Interviewer: The target is a putative pre-16S rRNA nuclease from Actinomycetota: MRFVGLDYGHKRIGIAVSDSQGRIALPVQSFVRSKDQKGDIRKLASLIKEYEPAKIIAGNPVGLSGIAGASTQAVQQFLSELSREVEVEIMLHDERFSTAEASRRLREANMSTKAQRSVIDASAAAVILQSWLDGRLDKP

The starting nanobody, numbered sequentially, is: EVQLVESGGGQVETGGSLRLSCQASGSIDSFKNVAWFRQRPGKEREFVATIVVVRGIPTYGSSVKGRFTISRDNAKSTVYLQMNSLKPEDTAVYYCYAQRPKDDSWGQGTQVTVSS

Designer: All structures and binding outcomes here are computational estimates, and none has been measured.

Interviewer: What is the expected effect of the nanobody mutations R55→G/Y97→I/R100→P on binding?

Designer: They are expected to diminish it, so the starting design remains the baseline. In CDR3, Y97 packs against target D19 and L26, which the smaller isoleucine only grazes. Proline keeps position 100's backbone hydrogen bond to target R2, and glycine gives up only faint CDR2 contacts. Framework F47 also loses target L26, so thinner packing there may contribute.

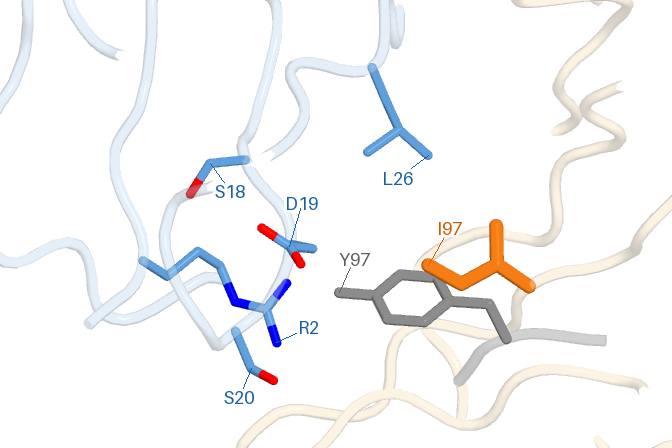
Y97→I near target D19 and L26, with the old side chain gray, the new one orange and target residues blue. Only one of the repeated predictions is pictured each time, with dashes for its possible hydrogen bonds; the discussion ignores those that don't recur across predictions.

Interviewer: Does binding get worse or better with N33→A/T50→S/Q99→G?

Designer: Much worse, the prediction says. N33 in CDR1 packs on target V28 and hydrogen-bonds to Y51, while Q99 in CDR3 hydrogen-bonds to the backbone of target S18. Alanine and glycine keep none of this, and serine at 50 has even less contact than threonine. The nanobody shifts, plausibly because two polar anchors disappear together.

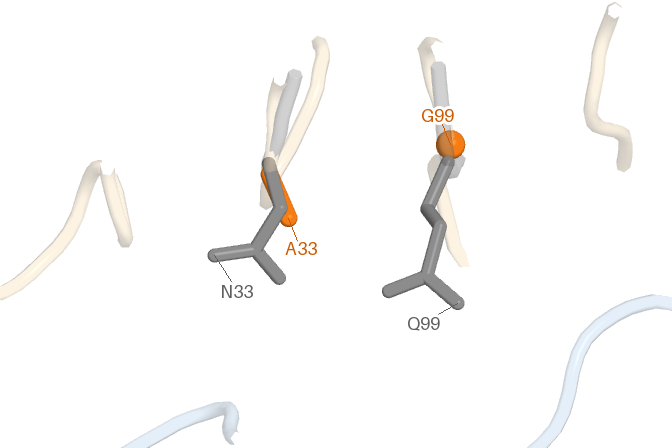
Q99→G and N33→A in an overlay, with no target residue close enough to be drawn.

Interviewer: Does K32→V/V52→Y/D104→I raise, lower or preserve binding?

Designer: It lowers predicted binding sharply, leaving no reliable pose. In the baseline, K32 in CDR1 forms a salt bridge with target E50, and D104 in CDR3 hydrogen-bonds to both the side chain and backbone of target S20. Hydrophobic side chains can do neither job. Tyrosine also adds bulk beside target V28 and Q29.

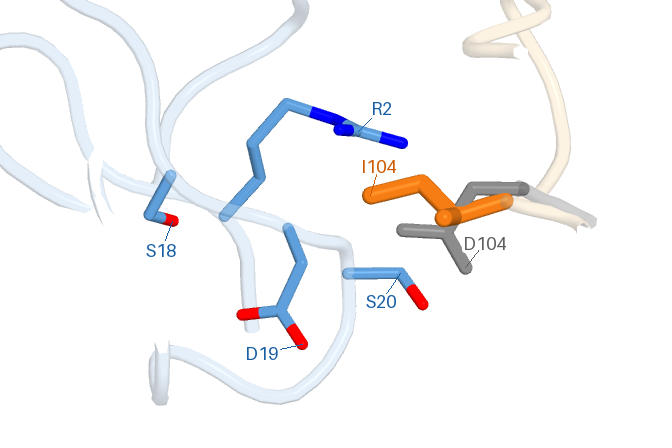
D104→I overlaid near target R2, D19 and S20.

Interviewer: What should we expect from T50→I/T59→S/D104→Y?

Designer: Greatly diminished binding is expected, and the model cannot place the nanobody confidently. T59 in CDR2 packs on target P27 and hydrogen-bonds to the V28 backbone. Serine keeps the hydroxyl but lacks the methyl group. Meanwhile, position 50 turns hydrophobic and a large ring replaces the aspartate at target S20. Any of these could be responsible.

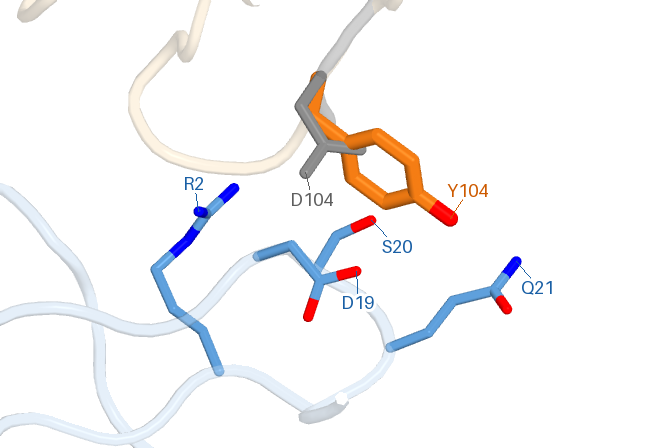
D104→Y overlaid near target D19, S20 and Q21.

Interviewer: Is A35→I/T50→V/D103→E better or worse?

Designer: Most likely far worse, with no dependable predicted pose. A35 and T50 lightly touch the target strand around L26, so isoleucine at 35 may crowd it, while valine removes the hydroxyl at 50. D103 hydrogen-bonds to target R2 through its backbone, which glutamate could also do. These contacts don't readily explain so large a drop.

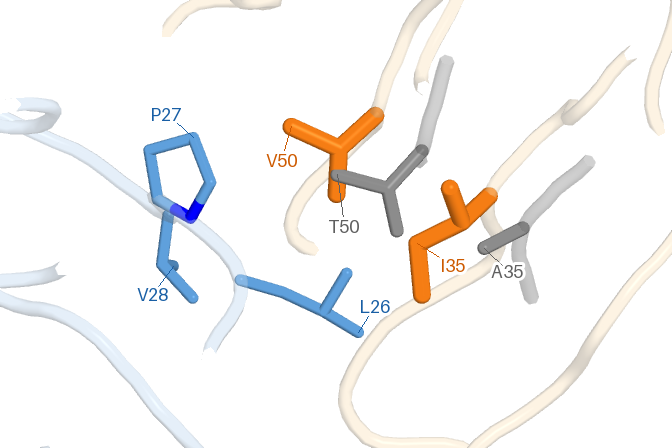
T50→V and A35→I beside target L26, P27 and V28.

Interviewer: Does V52→L/V54→K/K102→R raise, lower or preserve binding?

Designer: It raises predicted binding, and this design becomes the baseline. In CDR2, V52 only brushes target V28 and Q29, whereas the longer leucine packs on Q29. Position 54 makes no consistent contact before or after. R102 touches target E52 less than lysine does, and N33 loses its hydrogen bond to target Y51. Leucine's reach is a plausible benefit, but the contacts only partly explain the gain.

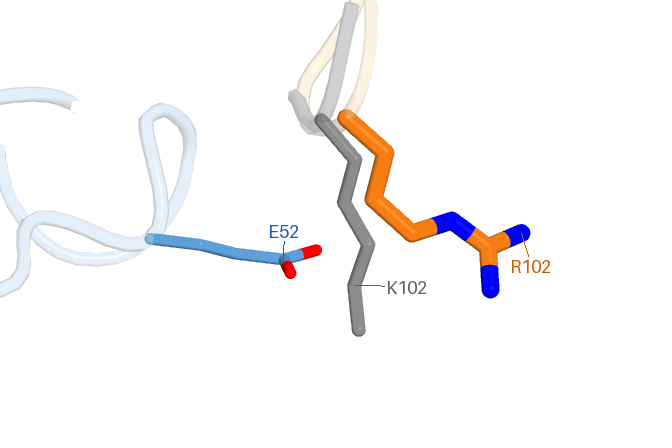
K102→R in an overlay beside target E52.

Interviewer: What is the expected effect of Y97→H/D103→R/D104→W?

Designer: Binding is expected to fall steeply, and no convincing pose emerges. In this baseline, D104 forms a salt bridge with target R2 as well as its hydrogen bonds to S20. Tryptophan removes that charge, and arginine at 103 puts a positive one near R2, which could repel it. Histidine also shrinks the ring that rests on target D19.

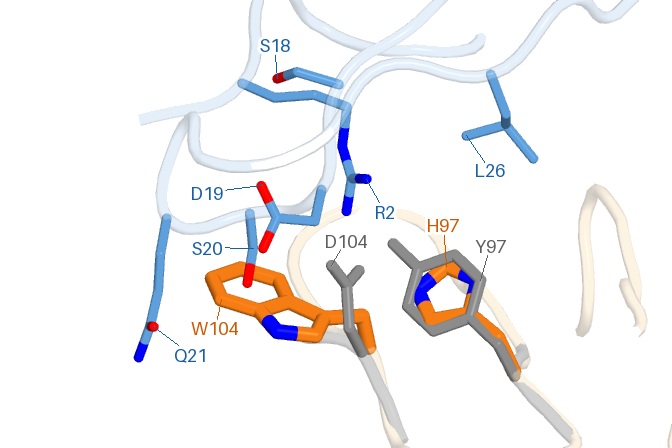
D104→W and Y97→H overlaid near target R2, D19, S20 and L26.

Interviewer: Does binding get worse or better with L52→Y/R100→K/D104→E?

Designer: Worse, according to the prediction, though the contacts don't show why. Tyrosine extends position 52's packing from target Q29 to V28 and L47. Lysine keeps the backbone hydrogen bond to target R2, and glutamate reproduces the aspartate's interactions with R2 and S20. Although P101 loses target E52, N33 regains its bond to target Y51. More contacts need not mean a better design.

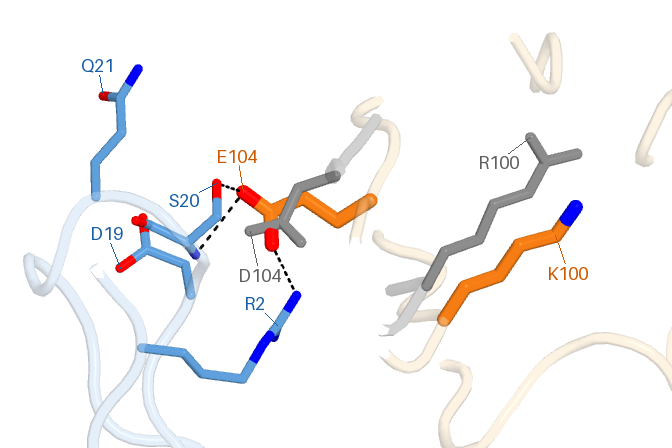
D104→E and R100→K near target R2, D19 and S20.

Interviewer: Does A35→D/L52→P/D104→E raise, lower or preserve binding?

Designer: It lowers predicted binding drastically, with no trustworthy pose. Glutamate at 104 is compatible with the pose in the previous design, so suspicion falls more on the other mutations. Aspartate at 35 places a charge beside hydrophobic target L26, and proline replaces the leucine resting on target Q29 and may distort CDR2.

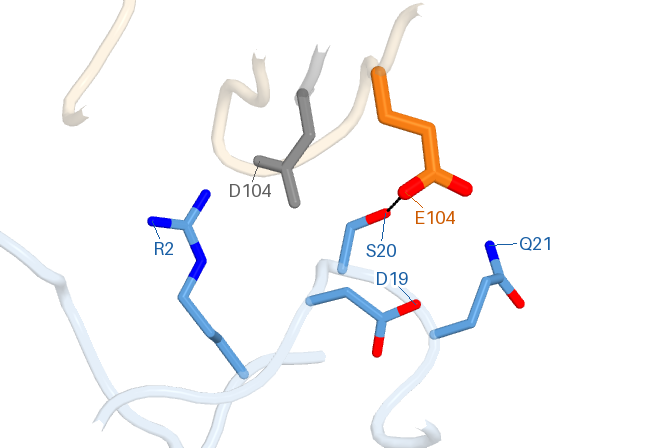
D104→E near target R2, D19 and S20.

Interviewer: What would you expect of Y97→W/R102→L/D104→F?

Designer: I expect much weaker binding, and the nanobody docks differently. W97 leaves target D19 for P27, S123 and A126. L102 trades faint contacts with target R2 and E52 for faint ones elsewhere, and F104 lies against target L106, I120 and S123. The aromatic rings find new partners, but these apparently don't replace the polar network at target R2 and S20.

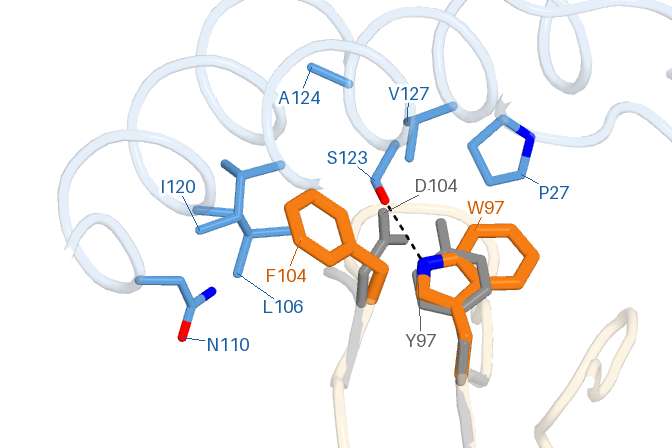
D104→F and Y97→W in an overlay near target P27, L106, I120 and S123.

Interviewer: Is Y97→N/Q99→F/R100→D better or worse?

Designer: Far worse, most likely, as the prediction settles on no clear pose. Asparagine removes the ring on target D19, and phenylalanine cannot make Q99's hydrogen bond to the target S18 backbone. Its rigid ring may also fit poorly. R100 binds target R2 through its backbone, so the effect of reversing its charge is harder to judge.

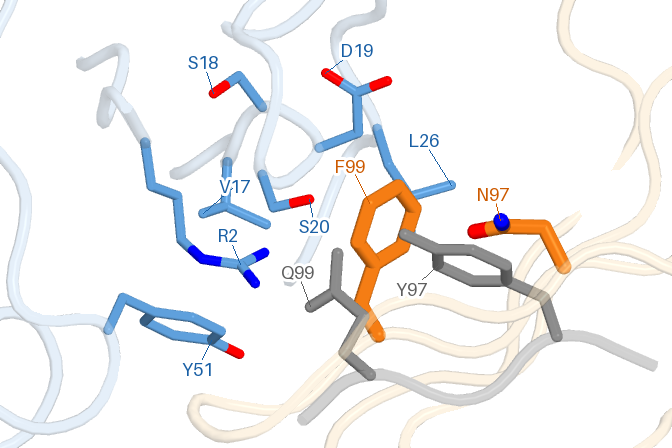
Q99→F and Y97→N near target V17, S18, D19 and Y51.

Interviewer: Does L52→F/T59→L/D104→E raise, lower or preserve binding?

Designer: It lowers predicted binding substantially. Phenylalanine adds target V28 to the packing on Q29, and glutamate keeps position 104's interactions. But leucine at 59 loses both the packing on target P27 and the hydrogen bond to the V28 backbone, touching target V119 instead. That lost anchor seems the likeliest cause, though K32 also loses its packing on target E50.

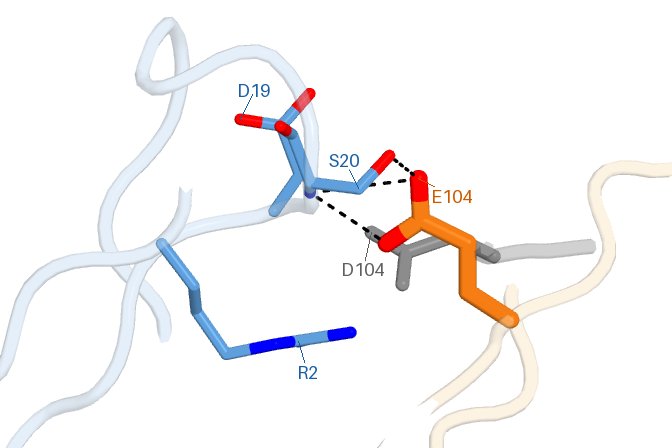
D104→E beside target R2, D19 and S20.

Interviewer: What is the expected effect of L52→F/D103→V/D104→S?

Designer: It is expected to diminish binding severely, leaving the pose uncertain. D103 only skims target R2, but the two CDR3 mutations remove both acids near that arginine. Serine can hydrogen-bond, yet it cannot supply D104's salt bridge. Phenylalanine again enlarges the side chain at target Q29, so the loss may have several sources.

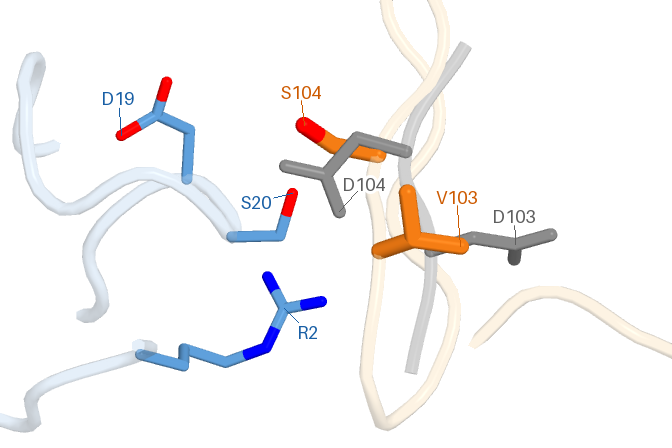
D104→S and D103→V overlaid near target R2, D19 and S20.

Interviewer: Does binding get worse or better with K32→R/L52→F/Y97→R?

Designer: Much worse in the model, which finds no reliable arrangement. K32 packs on target E50 and Y51, L52 on Q29, and Y97 on D19. Arginines might seem suited to those acidic neighbors, but one changes the shape at 32 and the other replaces an aromatic ring. Charge matching apparently isn't enough, at least alongside phenylalanine at 52.

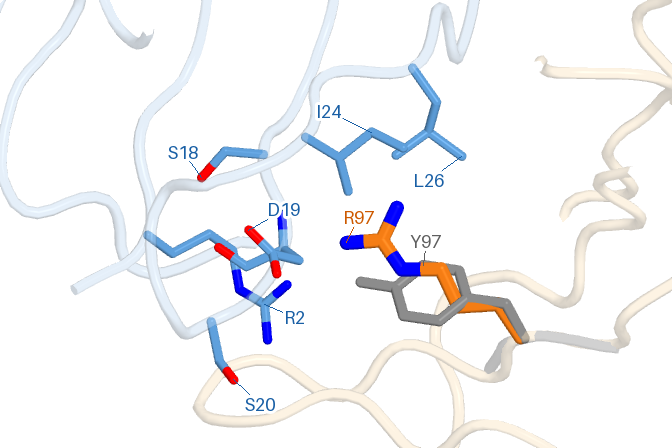
Y97→R overlaid near target R2, D19 and L26.

Interviewer: Does Y97→I/R100→Q/P101→S raise, lower or preserve binding?

Designer: It lowers predicted binding. Isoleucine packs on target L26 instead of D19. Positions 100 and 101 keep their backbone hydrogen bonds to target R2, and serine adds one to the target E50 backbone. However, F47 loses target L26 and T59 loses target P27. That F47 contact disappears in both designs with I97, hinting that this mutation disturbs neighboring packing.

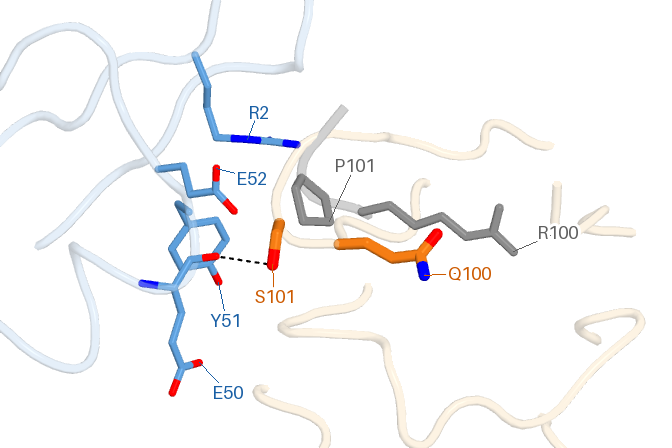
P101→S and R100→Q near target R2, E50, Y51 and E52.

Interviewer: What is the expected effect of L52→I/P58→I/Q99→M?

Designer: It is expected to enhance binding, so this design becomes the baseline. Methionine gives up the hydrogen bond to the target S18 backbone but packs against target R2, V17 and Y51, a site that may suit a flexible, nonpolar chain. Position 52 moves from target Q29 to V28, while 58 makes no lasting contact either way. K32 and N33 gain hydrogen bonds to the target E50 backbone and Y51, respectively, and T50 packs on target L26. No mutation can take sole credit.

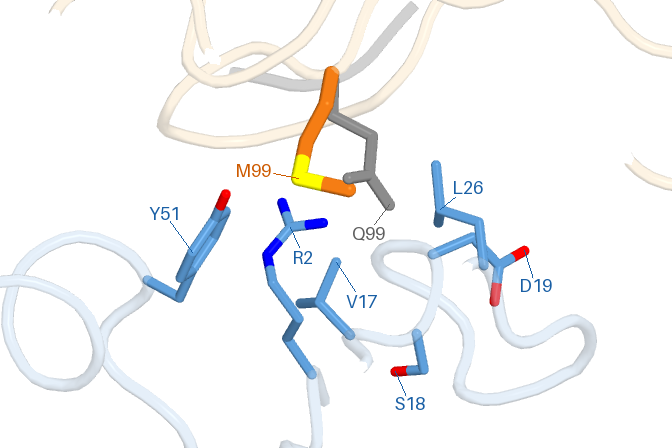
Q99→M near target R2, V17, S18 and Y51.

Interviewer: Is A35→V/I57→R/D104→F better or worse?

Designer: Most likely far worse, with no credible predicted pose. Phenylalanine removes D104's salt bridge to target R2 and its side-chain hydrogen bonding at S20. Arginine puts a long, charged chain where I57 of CDR2 packs on target Q29, and valine adds bulk beside target L26. Their separate costs are unknown.

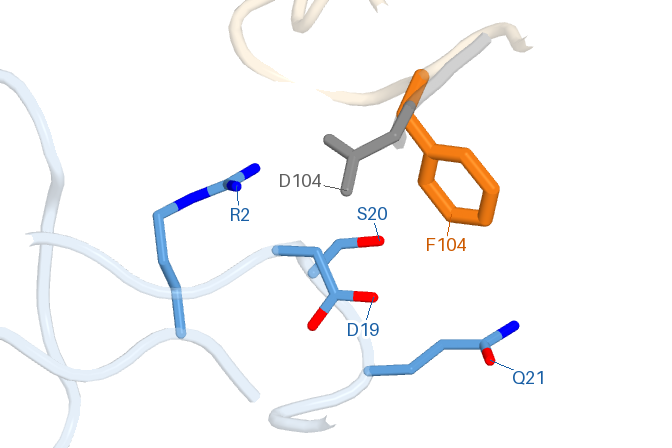
D104→F overlaid near target R2, D19 and S20.

Interviewer: Does K32→Y/T59→D/Y97→Q raise, lower or preserve binding?

Designer: It lowers predicted binding greatly, and the pose is unresolved. K32 hydrogen-bonds to the target E50 backbone and packs on Y51, a fit that tyrosine may not reproduce. Aspartate brings a charge to where T59 packs on nonpolar target P27 and V28. Y97 has only slight contact with the target in this baseline, so its part is less clear.

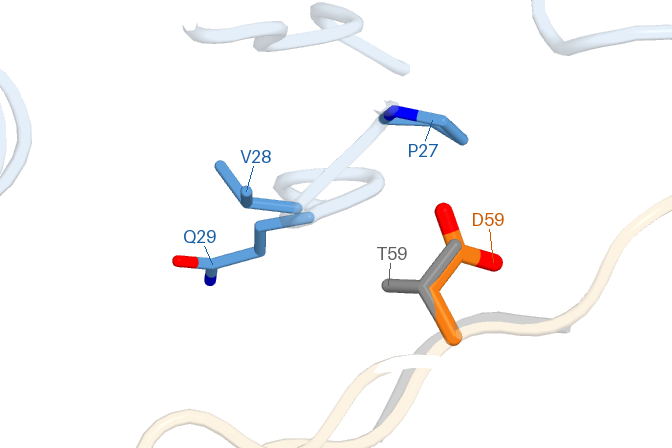
T59→D overlaid beside target P27, V28 and Q29.

Interviewer: Which design comes out best overall?

Designer: The one carrying V52→I/V54→K/P58→I/Q99→M/K102→R relative to the start. It has a confidently modelled interface and far better predicted binding: EVQLVESGGGQVETGGSLRLSCQASGSIDSFKNVAWFRQRPGKEREFVATIIVKRGIITYGSSVKGRFTISRDNAKSTVYLQMNSLKPEDTAVYYCYAMRPRDDSWGQGTQVTVSS

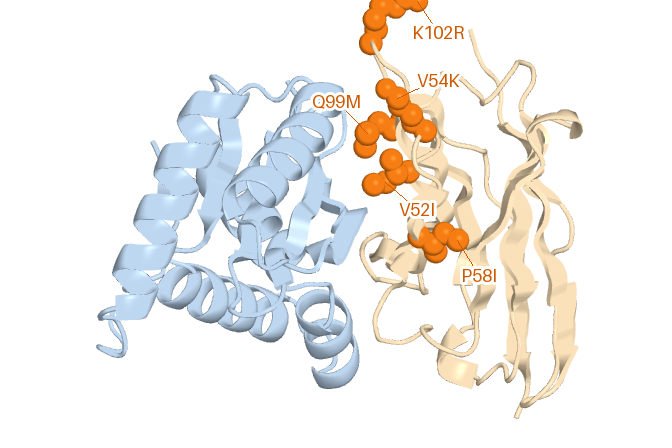
The final complex, with the target pale blue, the nanobody pale orange and side chains that differ from the start as orange spheres.

Interviewer: What does this target want from a binder?

Designer: The predictions favor close packing along the target strand from I24 to Q29, with polar anchors around it. Framework F37 and F47 cover target I24, L26 and P27. T50, I52 and I57 continue along the strand, and T59 both packs and hydrogen-bonds to the V28 backbone. Leucine or isoleucine at 52 and methionine at 99 appear in the improved designs.

At the target helix, the favored residues are polar or positive: K32 and N33 hydrogen-bond to the E50 backbone and Y51, while K54 and R55 form salt bridges with E50 in the best design. In CDR3, the R100 backbone holds target R2, and aspartate at 104 engages R2 and S20 despite the like charge of nearby D19.

The predictions disfavor designs that replace K32, T50, T59, Y97 or D104, enlarge A35, or put an aromatic ring or proline at 52. Because the mutations always come in groups, these are patterns across designs rather than proven effects of single residues.